The target was the ribonuclease VapC from Streptosporangiaceae, a member of a family best known as the toxins of toxin-antitoxin systems. The site on it spanned several helices, the neighbouring strands and the loops between them.

Target sequence: MIVIDAGALVKVLVEKGPSADAVRKRLVGESLTAPAHIDVEVLSVLRGLVLSGKLAADQAEAGLGLLEIMPLQRVPLPVYLRRGWQLRGNYSAYDALYLAVAETLSCPLVTSDARISRGNGARCEIEVFA

Starting minibinder, 87 residues: VLRVPRSPGSSGGGGGETPVDRVLNRAREPGYKPTPAQLRTLQEFTKRFILIVEDMFDNPNSERTQRIGNEKLMQLRRDMEAWARQQ

All structures and binding outcomes here were computational estimates, and none was measured experimentally.

In the starting model, the binder's helix 2 lay across the target's Leu27, Val28, Leu66, Ile69, Met70 and Pro71. Helix 1 ran beside the target strand bearing Gln73 and Arg74, while helix 3 met target Leu66 and Ile69. Each design was made from, and compared with, the best one so far, called the baseline. Substitutions always refer to the binder.

## Design 1

Together, p.Pro8Arg and p.Val20Thr were predicted to be tolerated, leaving the baseline unchanged. Loop position 8 had no lasting target contact with either side chain. In helix 1, threonine, which resembles valine in shape, stayed against target Pro71 and Gln73 and added a hydrogen bond to the Leu72 backbone. Meanwhile, binder Asn25 lost its hydrogen bond to target Gln73.

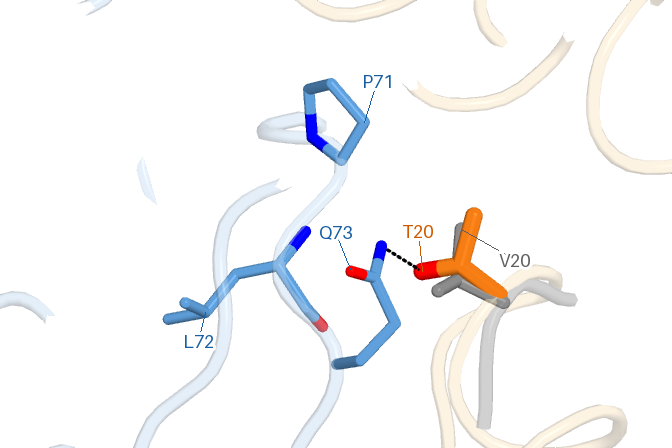
The p.Val20Thr substitution, old side chain in gray and new in orange, with target Pro71, Leu72 and Gln73 in blue. Throughout, dashed lines are the polar contacts of just the one model drawn; the text follows the consensus of the predictions, so the two can differ.

## Design 2

The p.Leu2Val substitution came out level in the prediction and was not kept. Leucine, in the N-terminal loop, had only grazed target Asp58, Ala62 and Leu66. Valine formed a hydrogen bond to target Gln59 through its backbone, with no evident benefit.

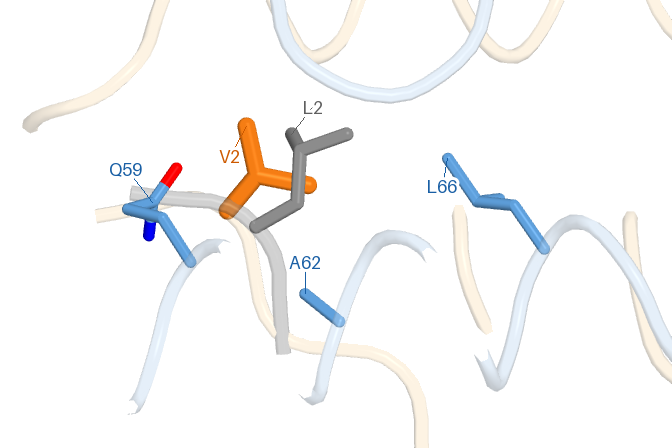
The p.Leu2Val substitution near target Gln59, Ala62 and Leu66.

## Design 3

With p.Ile50Arg, the design fell far behind in the prediction and was dropped. Isoleucine in helix 2 had nestled against target Arg24, Leu27 and Val28. Arginine lost Leu27, and contacts made by binder Asn25, Leu42 and Lys47 also disappeared. A long, positive side chain probably fitted poorly on a hydrophobic patch bordered by another arginine.

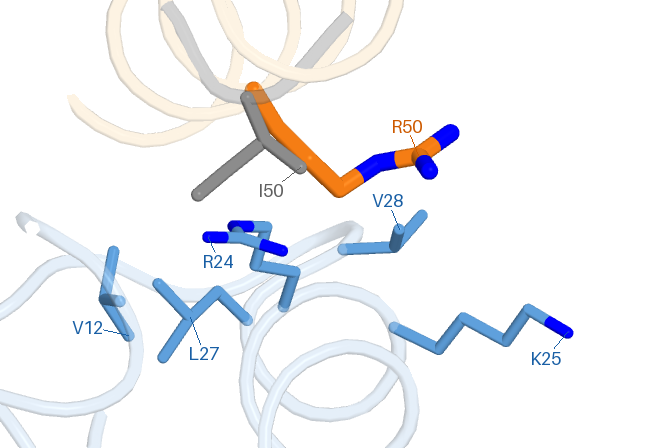
The p.Ile50Arg substitution with target Arg24, Lys25, Leu27 and Val28.

## Design 4

Combining p.Pro34Glu and p.Phe49Leu was predicted to diminish binding, so the baseline stood. Loop position 34 exchanged contact with target Met1 for a hydrogen bond to Gln73. In helix 2, phenylalanine had covered target Leu66, Ile69, Met70 and Pro71, whereas leucine reached only Met70. Helix 1 contacts also rearranged. Reduced hydrophobic coverage was a plausible cause, although neither substitution was tested alone.

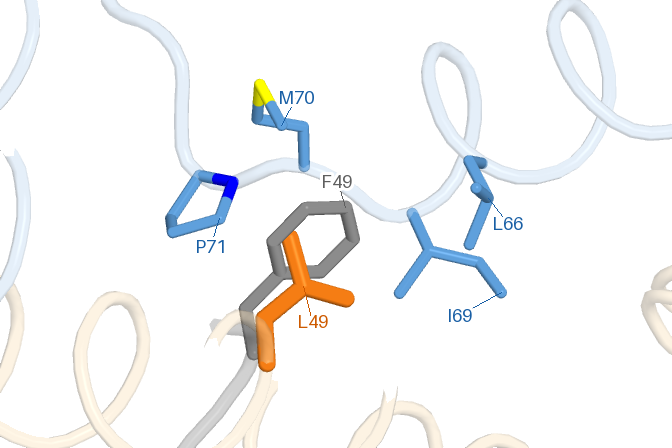
The p.Phe49Leu substitution facing target Leu66, Ile69, Met70 and Pro71.

## Design 5

The pair p.Phe49Met and p.Glu54Ser left predicted binding about the same and was not adopted. Methionine preserved the ring's contacts with target Leu66, Ile69, Met70 and Pro71, suggesting that hydrophobic reach mattered more than aromaticity. Further along helix 2, glutamate had rested against target Arg24, which the shorter serine scarcely reached.

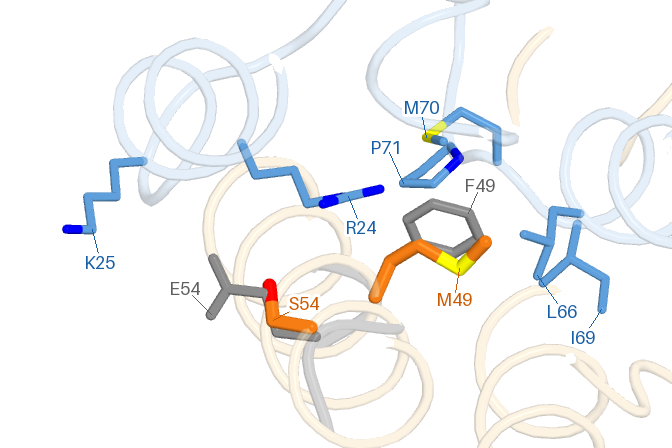
The p.Phe49Met and p.Glu54Ser substitutions with target Arg24, Leu66, Ile69, Met70 and Pro71.

## Design 6

Introducing p.Arg6His with p.Leu42Met was predicted to be neutral, and neither was retained. Loop position 6 remained at the fringe of target Glu68, while methionine in helix 2 took over leucine's contact with target Ser31. Binder Asn25 lost its hydrogen bonds to target Gln73 and Arg74, so these appeared dispensable here.

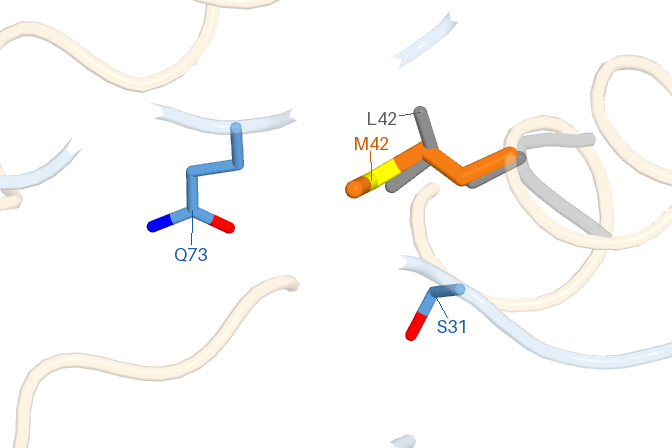
The p.Leu42Met substitution beside target Ser31 and Gln73.

## Design 7

The design carrying p.Asp21Asn and p.Leu73Phe roughly matched the baseline in the prediction without replacing it. Asparagine in helix 1, similar in size to aspartate but uncharged, still lay against target Arg74 and hydrogen-bonded to its backbone. Phenylalanine in helix 3 maintained leucine's hydrophobic contacts with target Leu66 and Ile69.

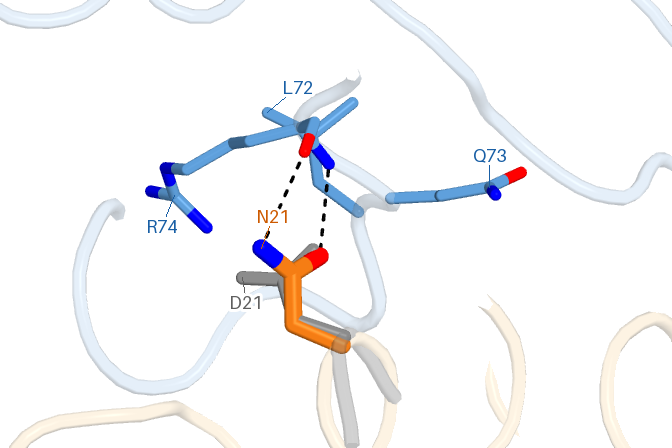
The p.Asp21Asn substitution alongside target Leu72, Gln73 and Arg74.

## Design 8

Pairing p.Val20Met with p.Phe49Leu was predicted to be damaging, and both were discarded. Methionine gave up valine's contacts with target Pro71 and Gln73, and helix 1 lost its hydrogen bonds to the target strand. Leucine held target Ile69 and Met70 but not Leu66 or Pro71. It again covered less than phenylalanine, though either substitution could have caused the setback.

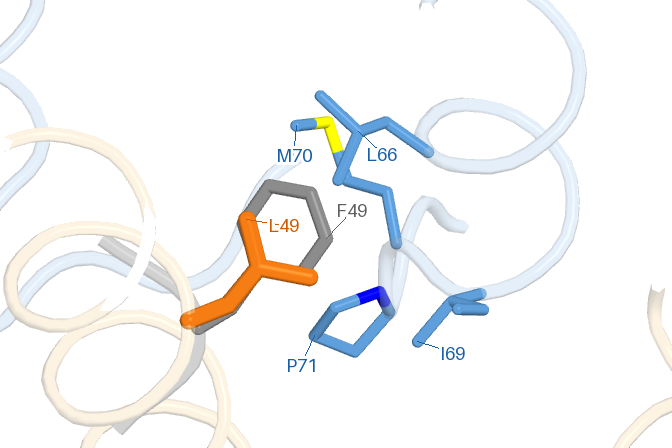
The p.Phe49Leu substitution with target Leu66, Ile69, Met70 and Pro71.

## Design 9

Predicted binding hardly moved with p.Lys33Gly and p.Arg77Asn, so the baseline remained. The loop lysine had touched target Leu105 and hydrogen-bonded to its backbone. Glycine did neither, and binder Pro30 and Pro34 lost contacts too, suggesting that this loop's hold on the target contributed little. Position 77 in helix 3 only skimmed target Ile69, before and after.

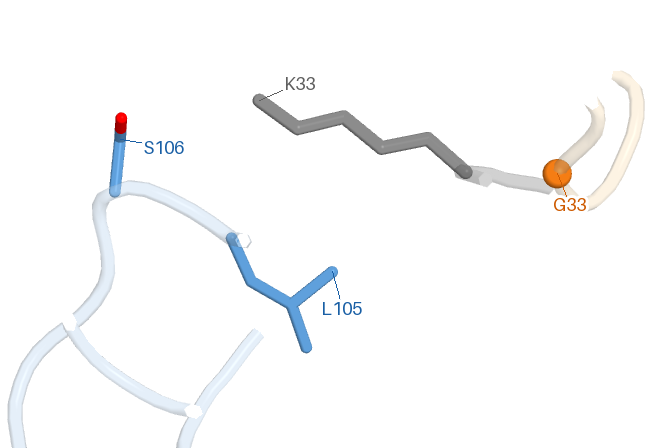
The p.Lys33Gly substitution near target Leu105 and Ser106.

## Design 10

The combination of p.Asp21His and p.Leu73Phe came out behind in the prediction and was set aside. Phenylalanine again met target Leu66 and Ile69. Histidine hydrogen-bonded to target Arg74, but no longer to its backbone. Since only position 21 differed from design 7, histidine was implicated, perhaps because its ring could not reproduce the backbone bond made by aspartate or asparagine.

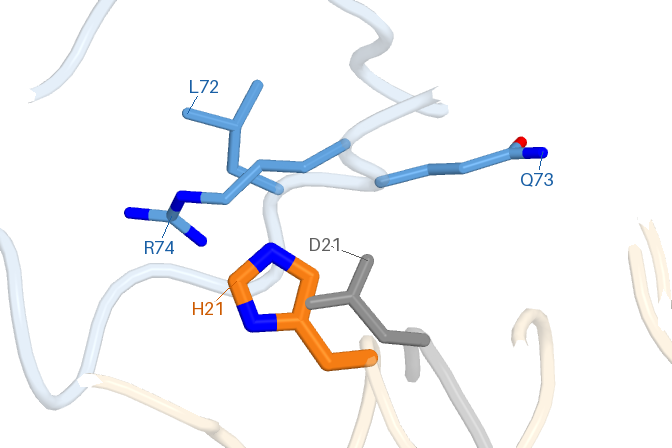
The p.Asp21His substitution alongside target Leu72, Gln73 and Arg74.

## Design 11

On its own, p.Leu39Met was predicted to be tolerated, but it was not carried forward. This helix 2 position traded a glancing contact with target Ser31 for a closer one with Met1, a modest rearrangement between hydrophobic side chains of similar size.

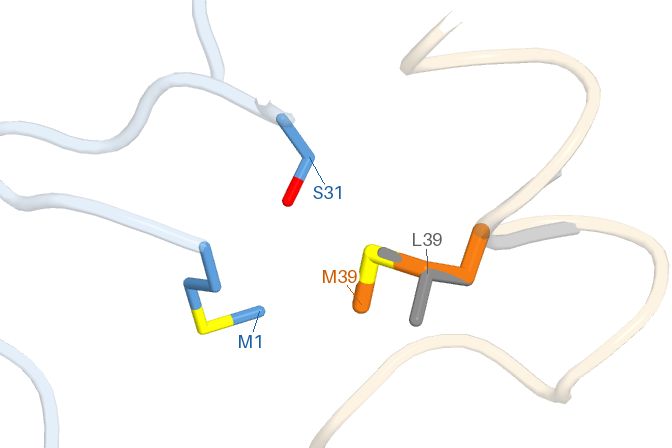
The p.Leu39Met substitution with target Met1 and Ser31.

## Design 12

The p.Phe49His substitution diminished predicted binding and was rejected. Histidine retained phenylalanine's contacts with target Leu66, Ile69, Met70 and Pro71, and even added a hydrogen bond to the Leu66 backbone, while some contacts elsewhere shifted. Burying a polar ring means stripping away its water, and on this greasy patch the new bond probably did not repay that cost.

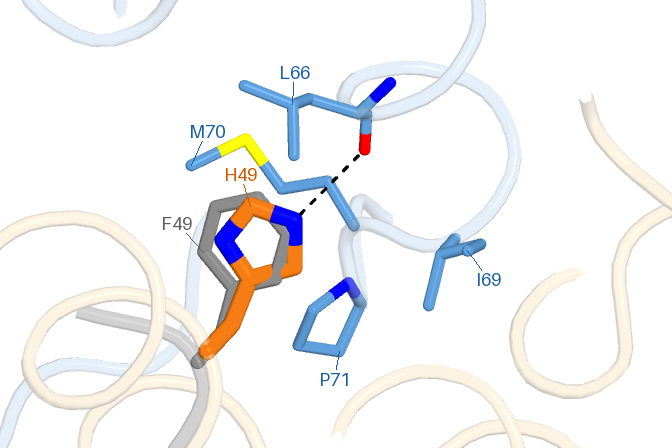
The p.Phe49His substitution facing target Leu66, Ile69, Met70 and Pro71.

## Design 13

With p.Leu42Glu and p.Phe57Leu, both in helix 2, the prediction was essentially unchanged, as was the baseline. Glutamate turned leucine's contact with target Ser31 into a hydrogen bond. Phenylalanine had spanned target Leu13, Val14, Lys16 and Arg24, but leucine kept only Val14, and helix 1 also lost contacts. The contacts did not readily explain why these losses were tolerated.

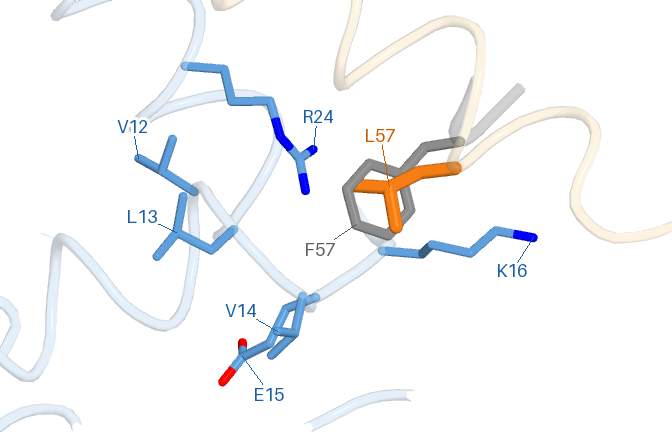
The p.Phe57Leu substitution near target Leu13, Val14, Lys16 and Arg24.

## Design 14

Together, p.Glu29Asp and p.Glu54Gln were predicted to boost binding, and this design became the baseline. Loop position 29 made no persistent target contact in either form. In helix 2, glutamate had simply leaned on target Arg24, whereas glutamine hydrogen-bonded to both Arg24 and the target's Asp21. A neutral amide can donate and accept hydrogen bonds, which may have suited these oppositely charged neighbours. The backbone of binder Pro30 also gained a hydrogen bond to target Tyr80. Neither substitution was isolated, so the credit belonged to the pair.

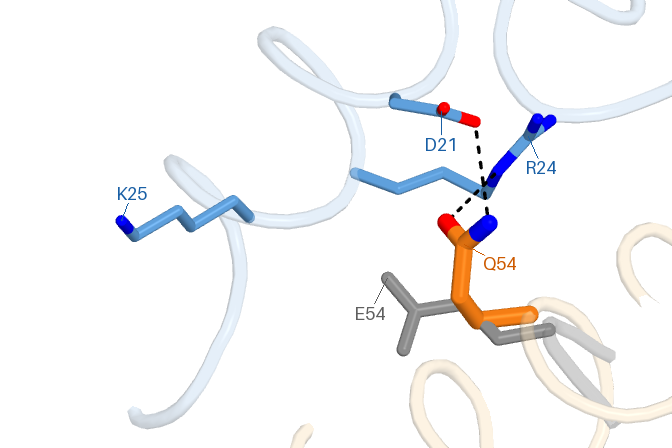
The p.Glu54Gln substitution with target Asp21, Arg24 and Lys25.

## Design 15

Against the new baseline, p.Lys47Arg came out even in the prediction and was not kept. Arginine preserved both the positive charge and the contact with target Val28 at this helix 2 position. Binder Lys33 lost its hydrogen bond to the target's Leu105 backbone at no apparent cost.

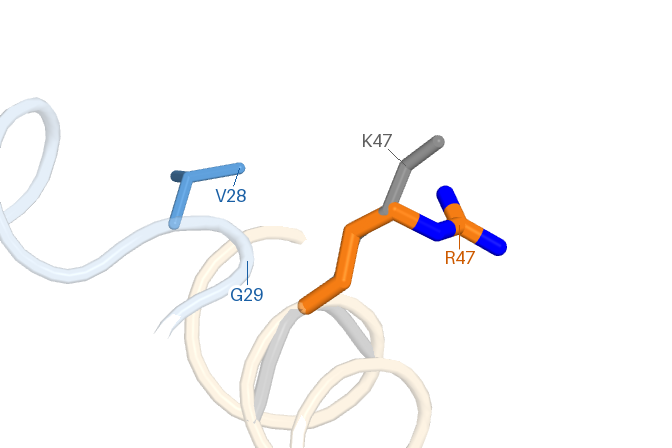
The p.Lys47Arg substitution beside target Val28 and Gly29.

## Design 16

The p.Leu73Trp substitution was predicted to be damaging, so leucine stayed. Tryptophan still touched target Leu66 and Ile69, but its helix 3 neighbour Met74 lost Ile69, and binder Pro30 and Lys33 lost hydrogen bonds to the target. As phenylalanine had been tolerated in design 7, the larger indole ring may have exceeded the available room.

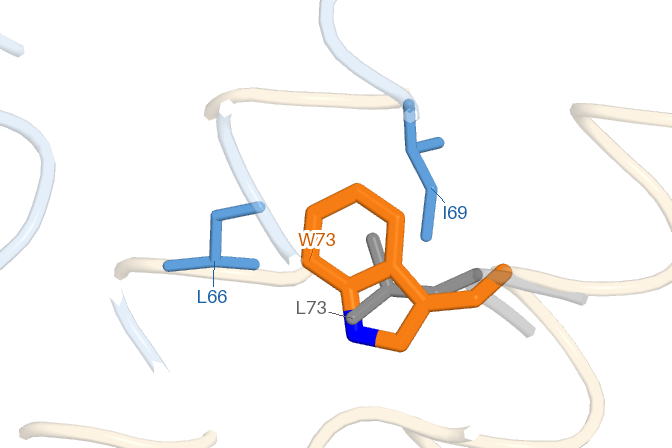
The p.Leu73Trp substitution with target Leu66 and Ile69.

## Design 17

With p.Ala27Asn, the design came out ahead in the prediction and became the baseline. Neither side chain at this loop position made sustained contact with the target. Elsewhere, binder Pro30 lost its bond to target Tyr80, and binder Met74 and Arg77 lost contact with target Ile69. The contacts therefore did not explain the gain; an effect on loop shape was one possibility.

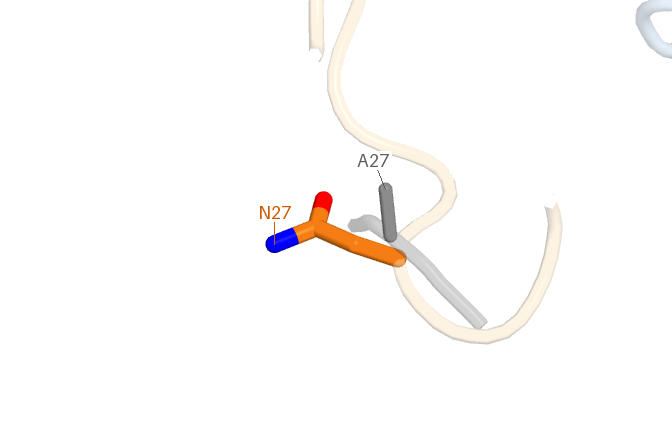
The p.Ala27Asn substitution, with no target residue near enough to be drawn.

## Design 18

The p.Arg28Leu substitution made little difference to predicted binding and was not adopted. The loop arginine had lightly brushed target Pro76 and Val79. Leucine settled against Pro76, and binder Met74 regained target Ile69, but the added hydrophobic contact brought no clear advantage.

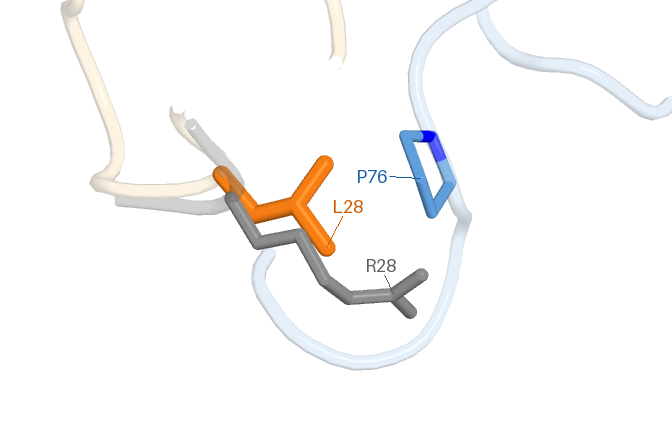
The p.Arg28Leu substitution beside target Pro76.

## The final design

Design 17 was the best overall, carrying p.Ala27Asn, p.Glu29Asp and p.Glu54Gln. It came out far ahead of the start in the prediction, with a confidently modelled interface.

Final sequence: VLRVPRSPGSSGGGGGETPVDRVLNRNRDPGYKPTPAQLRTLQEFTKRFILIVQDMFDNPNSERTQRIGNEKLMQLRRDMEAWARQQ

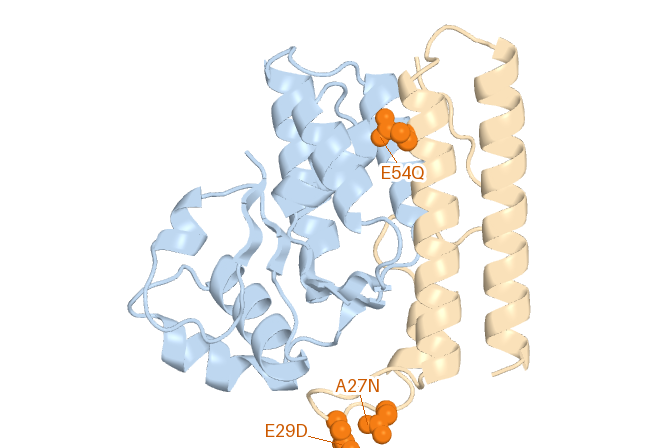
The final complex, target in pale blue and binder in pale orange, with side chains that differ from the start as orange spheres.

## What the predictions favored

The predictions favored a hydrophobic core on binder helix 2, with isoleucine at position 50 against target Leu27 and Val28, and phenylalanine or methionine at 49 reaching across target Leu66, Ile69, Met70 and Pro71. Leucine or phenylalanine at binder position 73 supported this core from helix 3.

Around it, they favored aspartate or asparagine at binder position 21, bonded to the target's Arg74 backbone, and glutamine at 54, bridging target Asp21 and Arg24, although glutamine was tested only alongside binder Asp29. Asparagine at binder position 27 was also advantageous in the prediction, for unclear reasons.

They disfavored arginine at binder position 50 most strongly, along with histidine at 49 or 21, tryptophan at 73 and, less certainly, leucine at 49. An extra hydrogen bond did not by itself ensure better predicted binding, particularly when it brought polarity into the hydrophobic core.